Nanobody variants against bacterial ribosomal protein bS16

This site on the bacterial small ribosomal subunit protein bS16 poses a mixed chemical problem. Leucines and tyrosines lie among arginines, lysines and small polar residues, so a binder meets oily surface and positive charge side by side.

Target: MAVKIRLRRMGSKRNAHYRLVVADSRKPRDGRFVEEIGYYNPTTEPATVKVDEEKAIKWLKNGAQPSNTVRSLLKKTGVLAKFREQQQ

Starting nanobody: EVQLVESGGGLVQPGGSLRLSCAASGFFSGGYFMSWVRQAPGKGLEWVATIFPGGSFIDYVDSVKGRFTISRDNAKKSLYLQMNSLRAEDTAVYYCAKEDVDRDDYDSRGQGTLVTVSS

Numbering is sequential along each chain and follows no antibody scheme. Every structure and effect described here is computed, and none is measured.

1. The F52W and Y106H edits together seem to hurt predicted binding. In the starting design, F52 in CDR2 rests against target Y40, T69, S72 and L73, while Y106 in CDR3 hydrogen-bonds to target N68. Tryptophan may be too bulky, or histidine too short, but the variant has no reliable pose and neither edit is isolated.

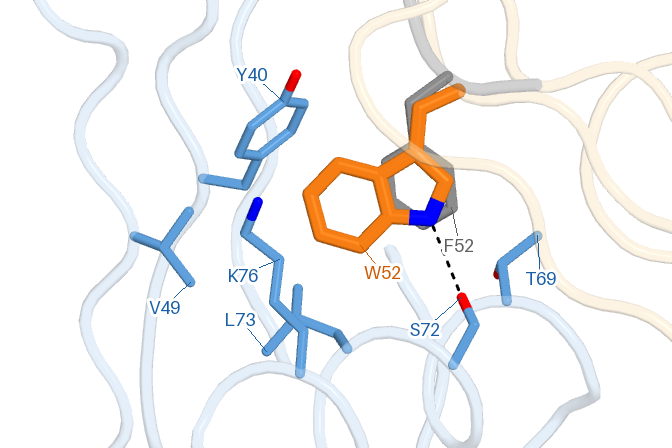
F52W is shown with target Y40, T69, S72 and L73, with the old side chain gray, the new one orange and target residues blue. Throughout, dashed lines are the polar contacts of just the one model drawn; the text follows the consensus of the predictions, so the two can differ.

2. With P53L, the binder is predicted to bind much less strongly. P53 in CDR2 lies against target loop residue P42, and the leucine variant cannot be placed with confidence. Proline restricts the backbone, so it may shape CDR2 as well as provide a compact contact.

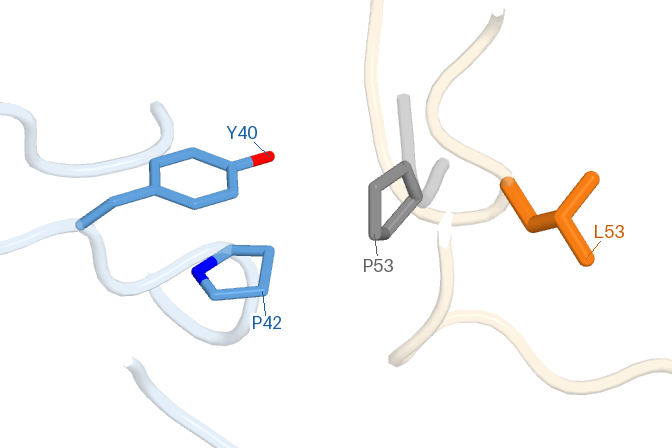
P53L is overlaid on the earlier design's pose beside target Y40 and P42.

3. Introducing D102I and D104M into CDR3 sharply decreases predicted affinity. Binder D102 only grazes target R6 and L7, while D104 contacts target S67 and hydrogen-bonds to the N68 backbone. The new contacts are uncertain, but removing negative charge plausibly suits this basic surface poorly.

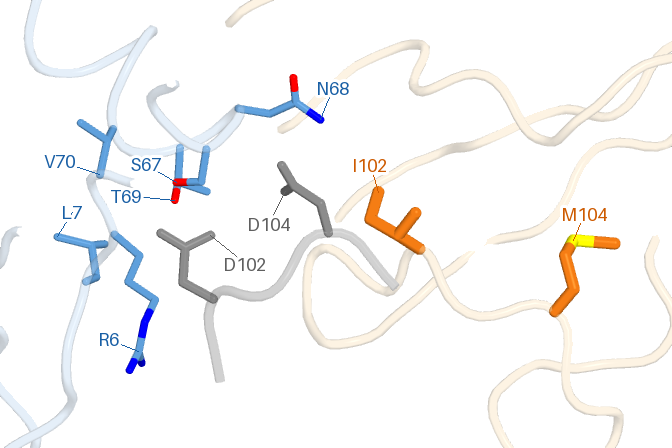
D102I and D104M are overlaid on the earlier pose near target R6, L7, S67 and N68.

4. The sequence containing P53L and D59T is predicted to bind more loosely. Besides the proline, it gives up CDR2's D59, which hydrogen-bonds to target helix residue S72 and forms a salt bridge with K75. The penalty is smaller than for P53L alone, and no dependable pose explains why.

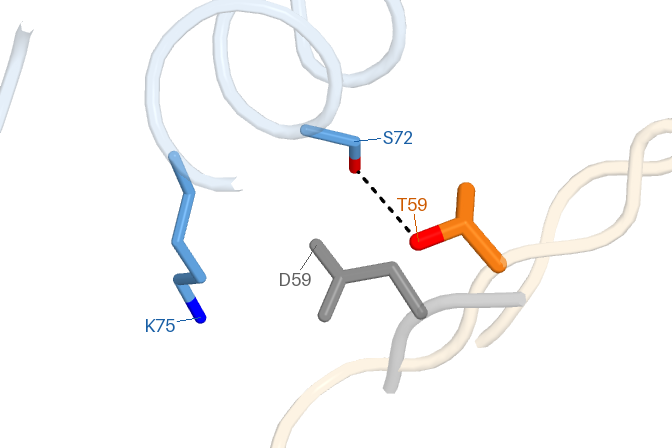
D59T is shown with target S72 and K75.

5. The R103Y edit seems to help predicted binding. R103 in CDR3 has no steady partner, whereas Y103 lies against target R29 and hydrogen-bonds to it. Replacing a positive charge with a polar ring near an arginine likely outweighs the loss of the hydrogen bond from binder Y106 to target N68. This variant becomes the running best.

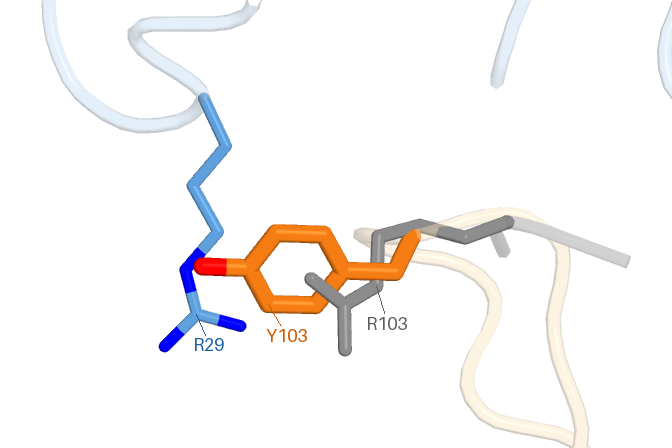
R103Y is shown with target R29.

6. If the running best is edited by F52Y, it is expected to bind much less strongly. Only a hydroxyl is added to the ring that meets target Y40, T69, S72 and L73, yet the binder's placement becomes uncertain. That spot may lack the room or a partner for the extra polar group.

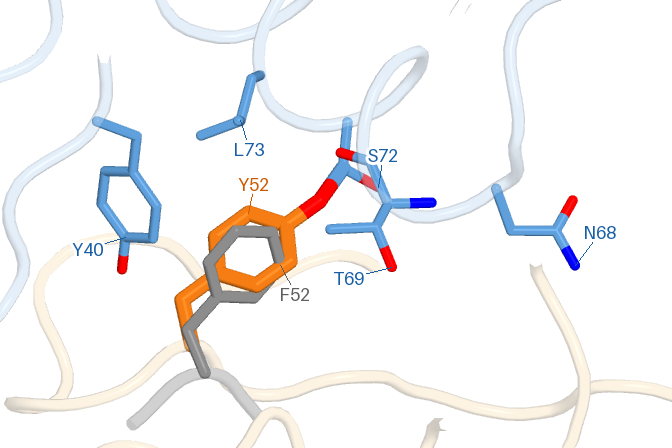
F52Y is shown among target Y40, T69, S72 and L73.

7. Introducing G54Y and E99L increases predicted affinity. G54 in CDR2 makes no lasting contact, while Y54 settles against target P42. Binder position 99 in CDR3 just brushes target T69 before and after. Ring-on-proline packing is the visible gain, though either edit could contribute, and both are carried forward.

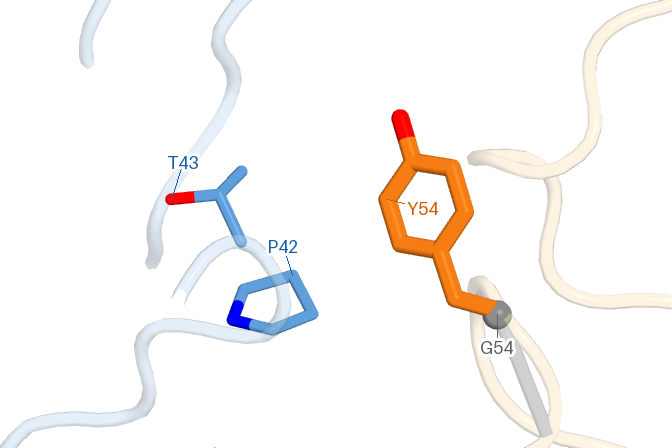
G54Y is shown with target P42 and T43.

8. The sequence containing Y54S and D102L is modelled as binding far more loosely, with no trustworthy pose. Serine removes the ring that covers target P42. Leucine cannot make the side-chain hydrogen bond that binder D102 now forms with the backbone of target strand residue R9. Either loss could matter.

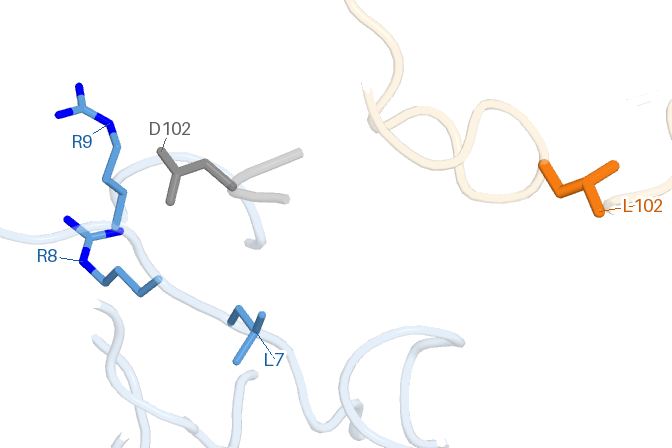
D102L is overlaid on the earlier pose beside target L7, R8 and R9.

9. The Y32M, F57L and D105E edits together seem to help predicted binding. Binder position 32 in CDR1 has no steady contact either way. In CDR2, F57 touches target Y40, V49, L73 and K76, while the smaller L57 touches S72 and K76. In CDR3, the unengaged D105 gives way to a glutamate that forms a salt bridge with target R29, probably through its longer reach. Credit cannot be divided, and all three edits enter the running best.

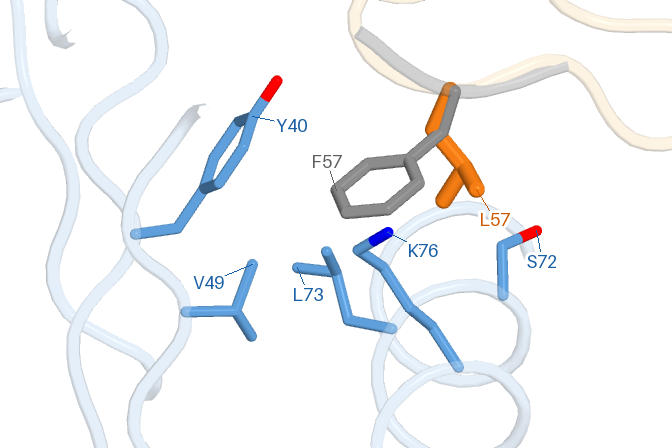
F57L is shown with target Y40, V49, S72, L73 and K76.

10. With G55D, the binder is expected to bind about as strongly. Neither residue at this CDR2 position steadily engages the target, so the added charge appears to find no partner. The running best keeps glycine.

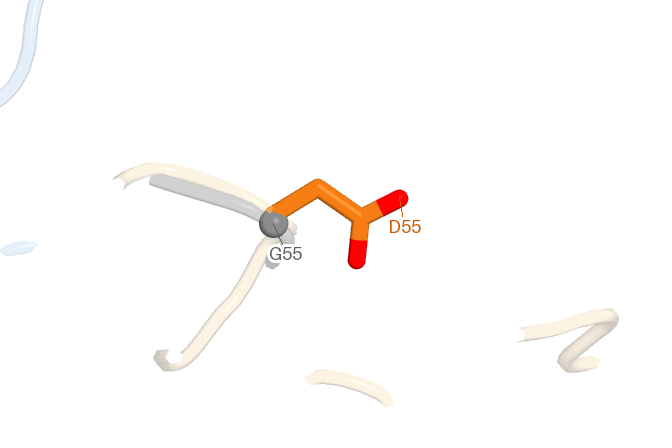
G55D is shown with no target residue close enough to draw.

11. Introducing F33H and E105D greatly decreases predicted affinity. F33 in CDR1 spans target L7, Y18, Y40 and T69, whereas the more polar H33 touches and hydrogen-bonds to Y40 alone. Binder D105 loses the salt bridge to target R29. Binder Y54 also leaves target P42, and binder S56 loses its hydrogen bond to target Y40. New contacts from binder V101 and D104 to target T69 and S67 apparently cannot compensate.

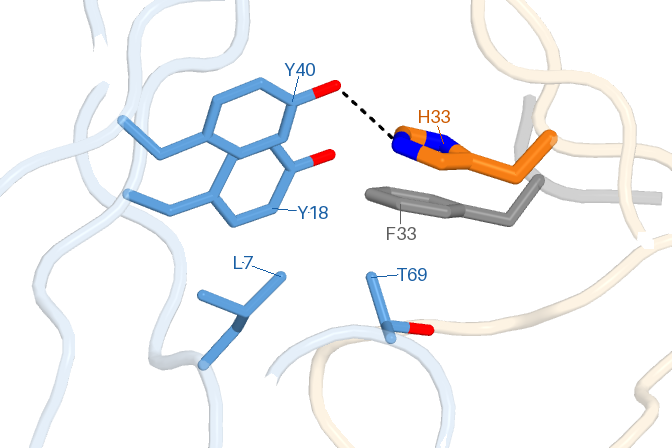
F33H is shown with target L7, Y18, Y40 and T69.

12. The sequence containing Y54M and L99Y is predicted to bind more loosely. M54 only skims target P42, while Y99 presses on target N68 and T69, and binder D104 gains contact with target S67. However, framework W47 loses target N68, and binder D102 loses its hydrogen bonds to target R6 and R9. The larger residue at 99 may gain its contacts by displacing others.

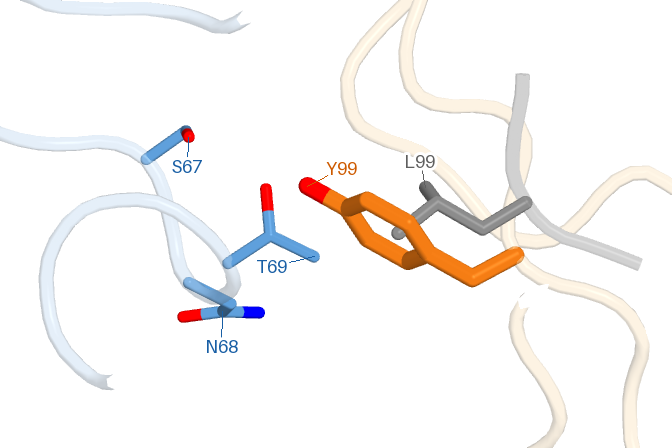
L99Y is shown with target S67, N68 and T69.

13. The F52D edit seems to hurt predicted binding badly. Aspartate trades the ring's packing against target Y40, T69, S72 and L73 for a hydrogen bond to Y40. Binder Y54 gains target T43 and the binder S56 backbone bonds to target K76, while binder W47 loses target N68. Polar contacts appear to be a poor substitute for filling this space.

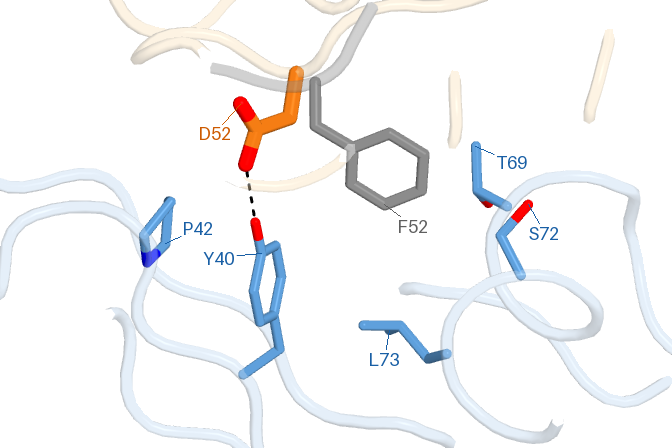
F52D is shown with target Y40, T69, S72 and L73.

14. If edited by F33Y, Y54V and L57V, the binder is expected to bind much less strongly. Y33 adds a hydroxyl to the ring facing target L7 and Y18, and the valines shorten side chains that reach target P42, S72 and K76. With the pose unresolved, the cause stays open.

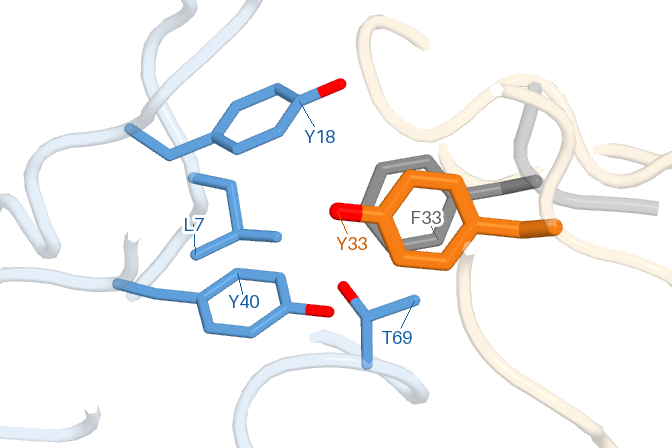
F33Y is shown with target L7, Y18, Y40 and T69.

15. Introducing F33R and S56Y steeply lowers computed affinity. Arginine brings charge to a largely nonpolar patch, and tyrosine replaces the small CDR2 serine that hydrogen-bonds to target Y40. Both are plausible mismatches, though no reliable pose shows either.

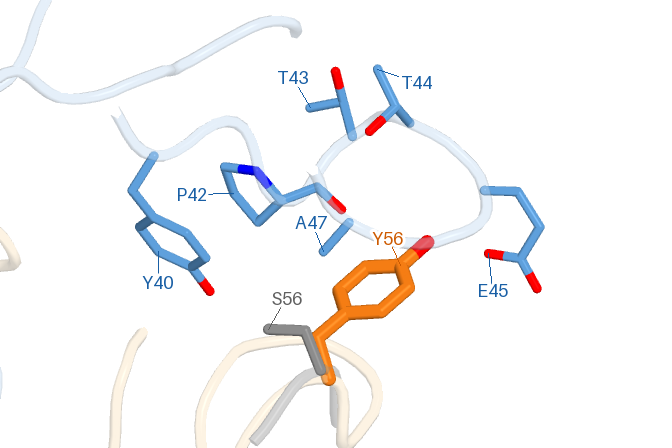
S56Y is overlaid on the earlier pose near target Y40, P42, T43 and A47.

16. The sequence containing F33W, L57S and D102W is predicted to bind far more loosely. W33 may crowd target L7 and Y18, S57 offers less surface to target K76, and W102 lacks the carboxylate that bonds to the target R9 backbone. The variant's placement is too uncertain to separate these effects.

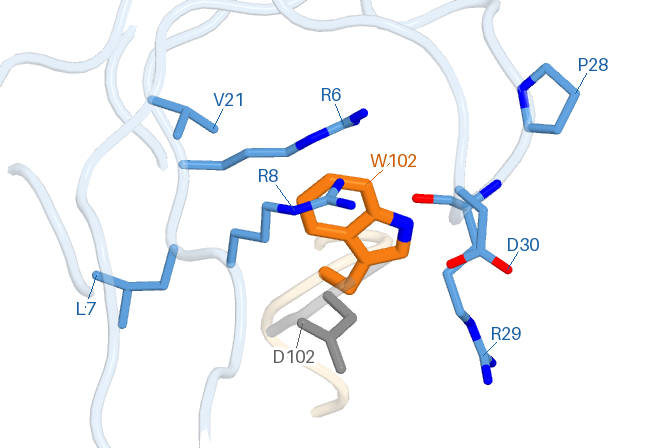
D102W is shown with target R6, L7, R8 and R29.

The overall best comes from trial 9 and carries Y32M, G54Y, F57L, E99L, R103Y and D105E. It is predicted to bind far better than the start, and its interface is modelled with confidence.

Final nanobody: EVQLVESGGGLVQPGGSLRLSCAASGFFSGGMFMSWVRQAPGKGLEWVATIFPYGSLIDYVDSVKGRFTISRDNAKKSLYLQMNSLRAEDTAVYYCAKLDVDYDEYDSRGQGTLVTVSS

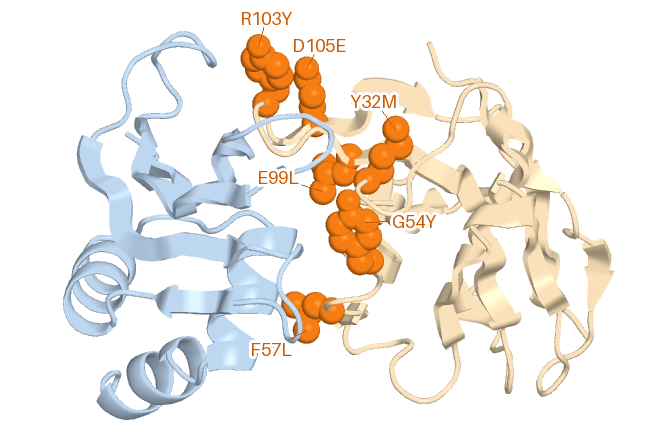
The final complex shows the target in pale blue and the binder in pale orange, with side chains that differ from the start as orange spheres.

The predictions favor a core of binder F33 and F52, covering target L7, Y18 and Y40 and the helix bearing T69, S72 and L73. The evidence is firmest for F52, since F33 is only edited alongside other positions. Around this core, the favored CDR2 has P53 and an aromatic Y54 against target P42, a small S56 bonding to target Y40, and L57 against target K76. Binder D59 pairs with target K75, though it is not shown to be essential. In CDR3, the predictions favor keeping D102 beside the target's R6 to R9 strand, and placing Y103 and E105 at target R29. They argue against larger or more polar replacements for the core phenylalanines, leucine in place of P53, and edit combinations that swap D102 for a hydrophobic residue.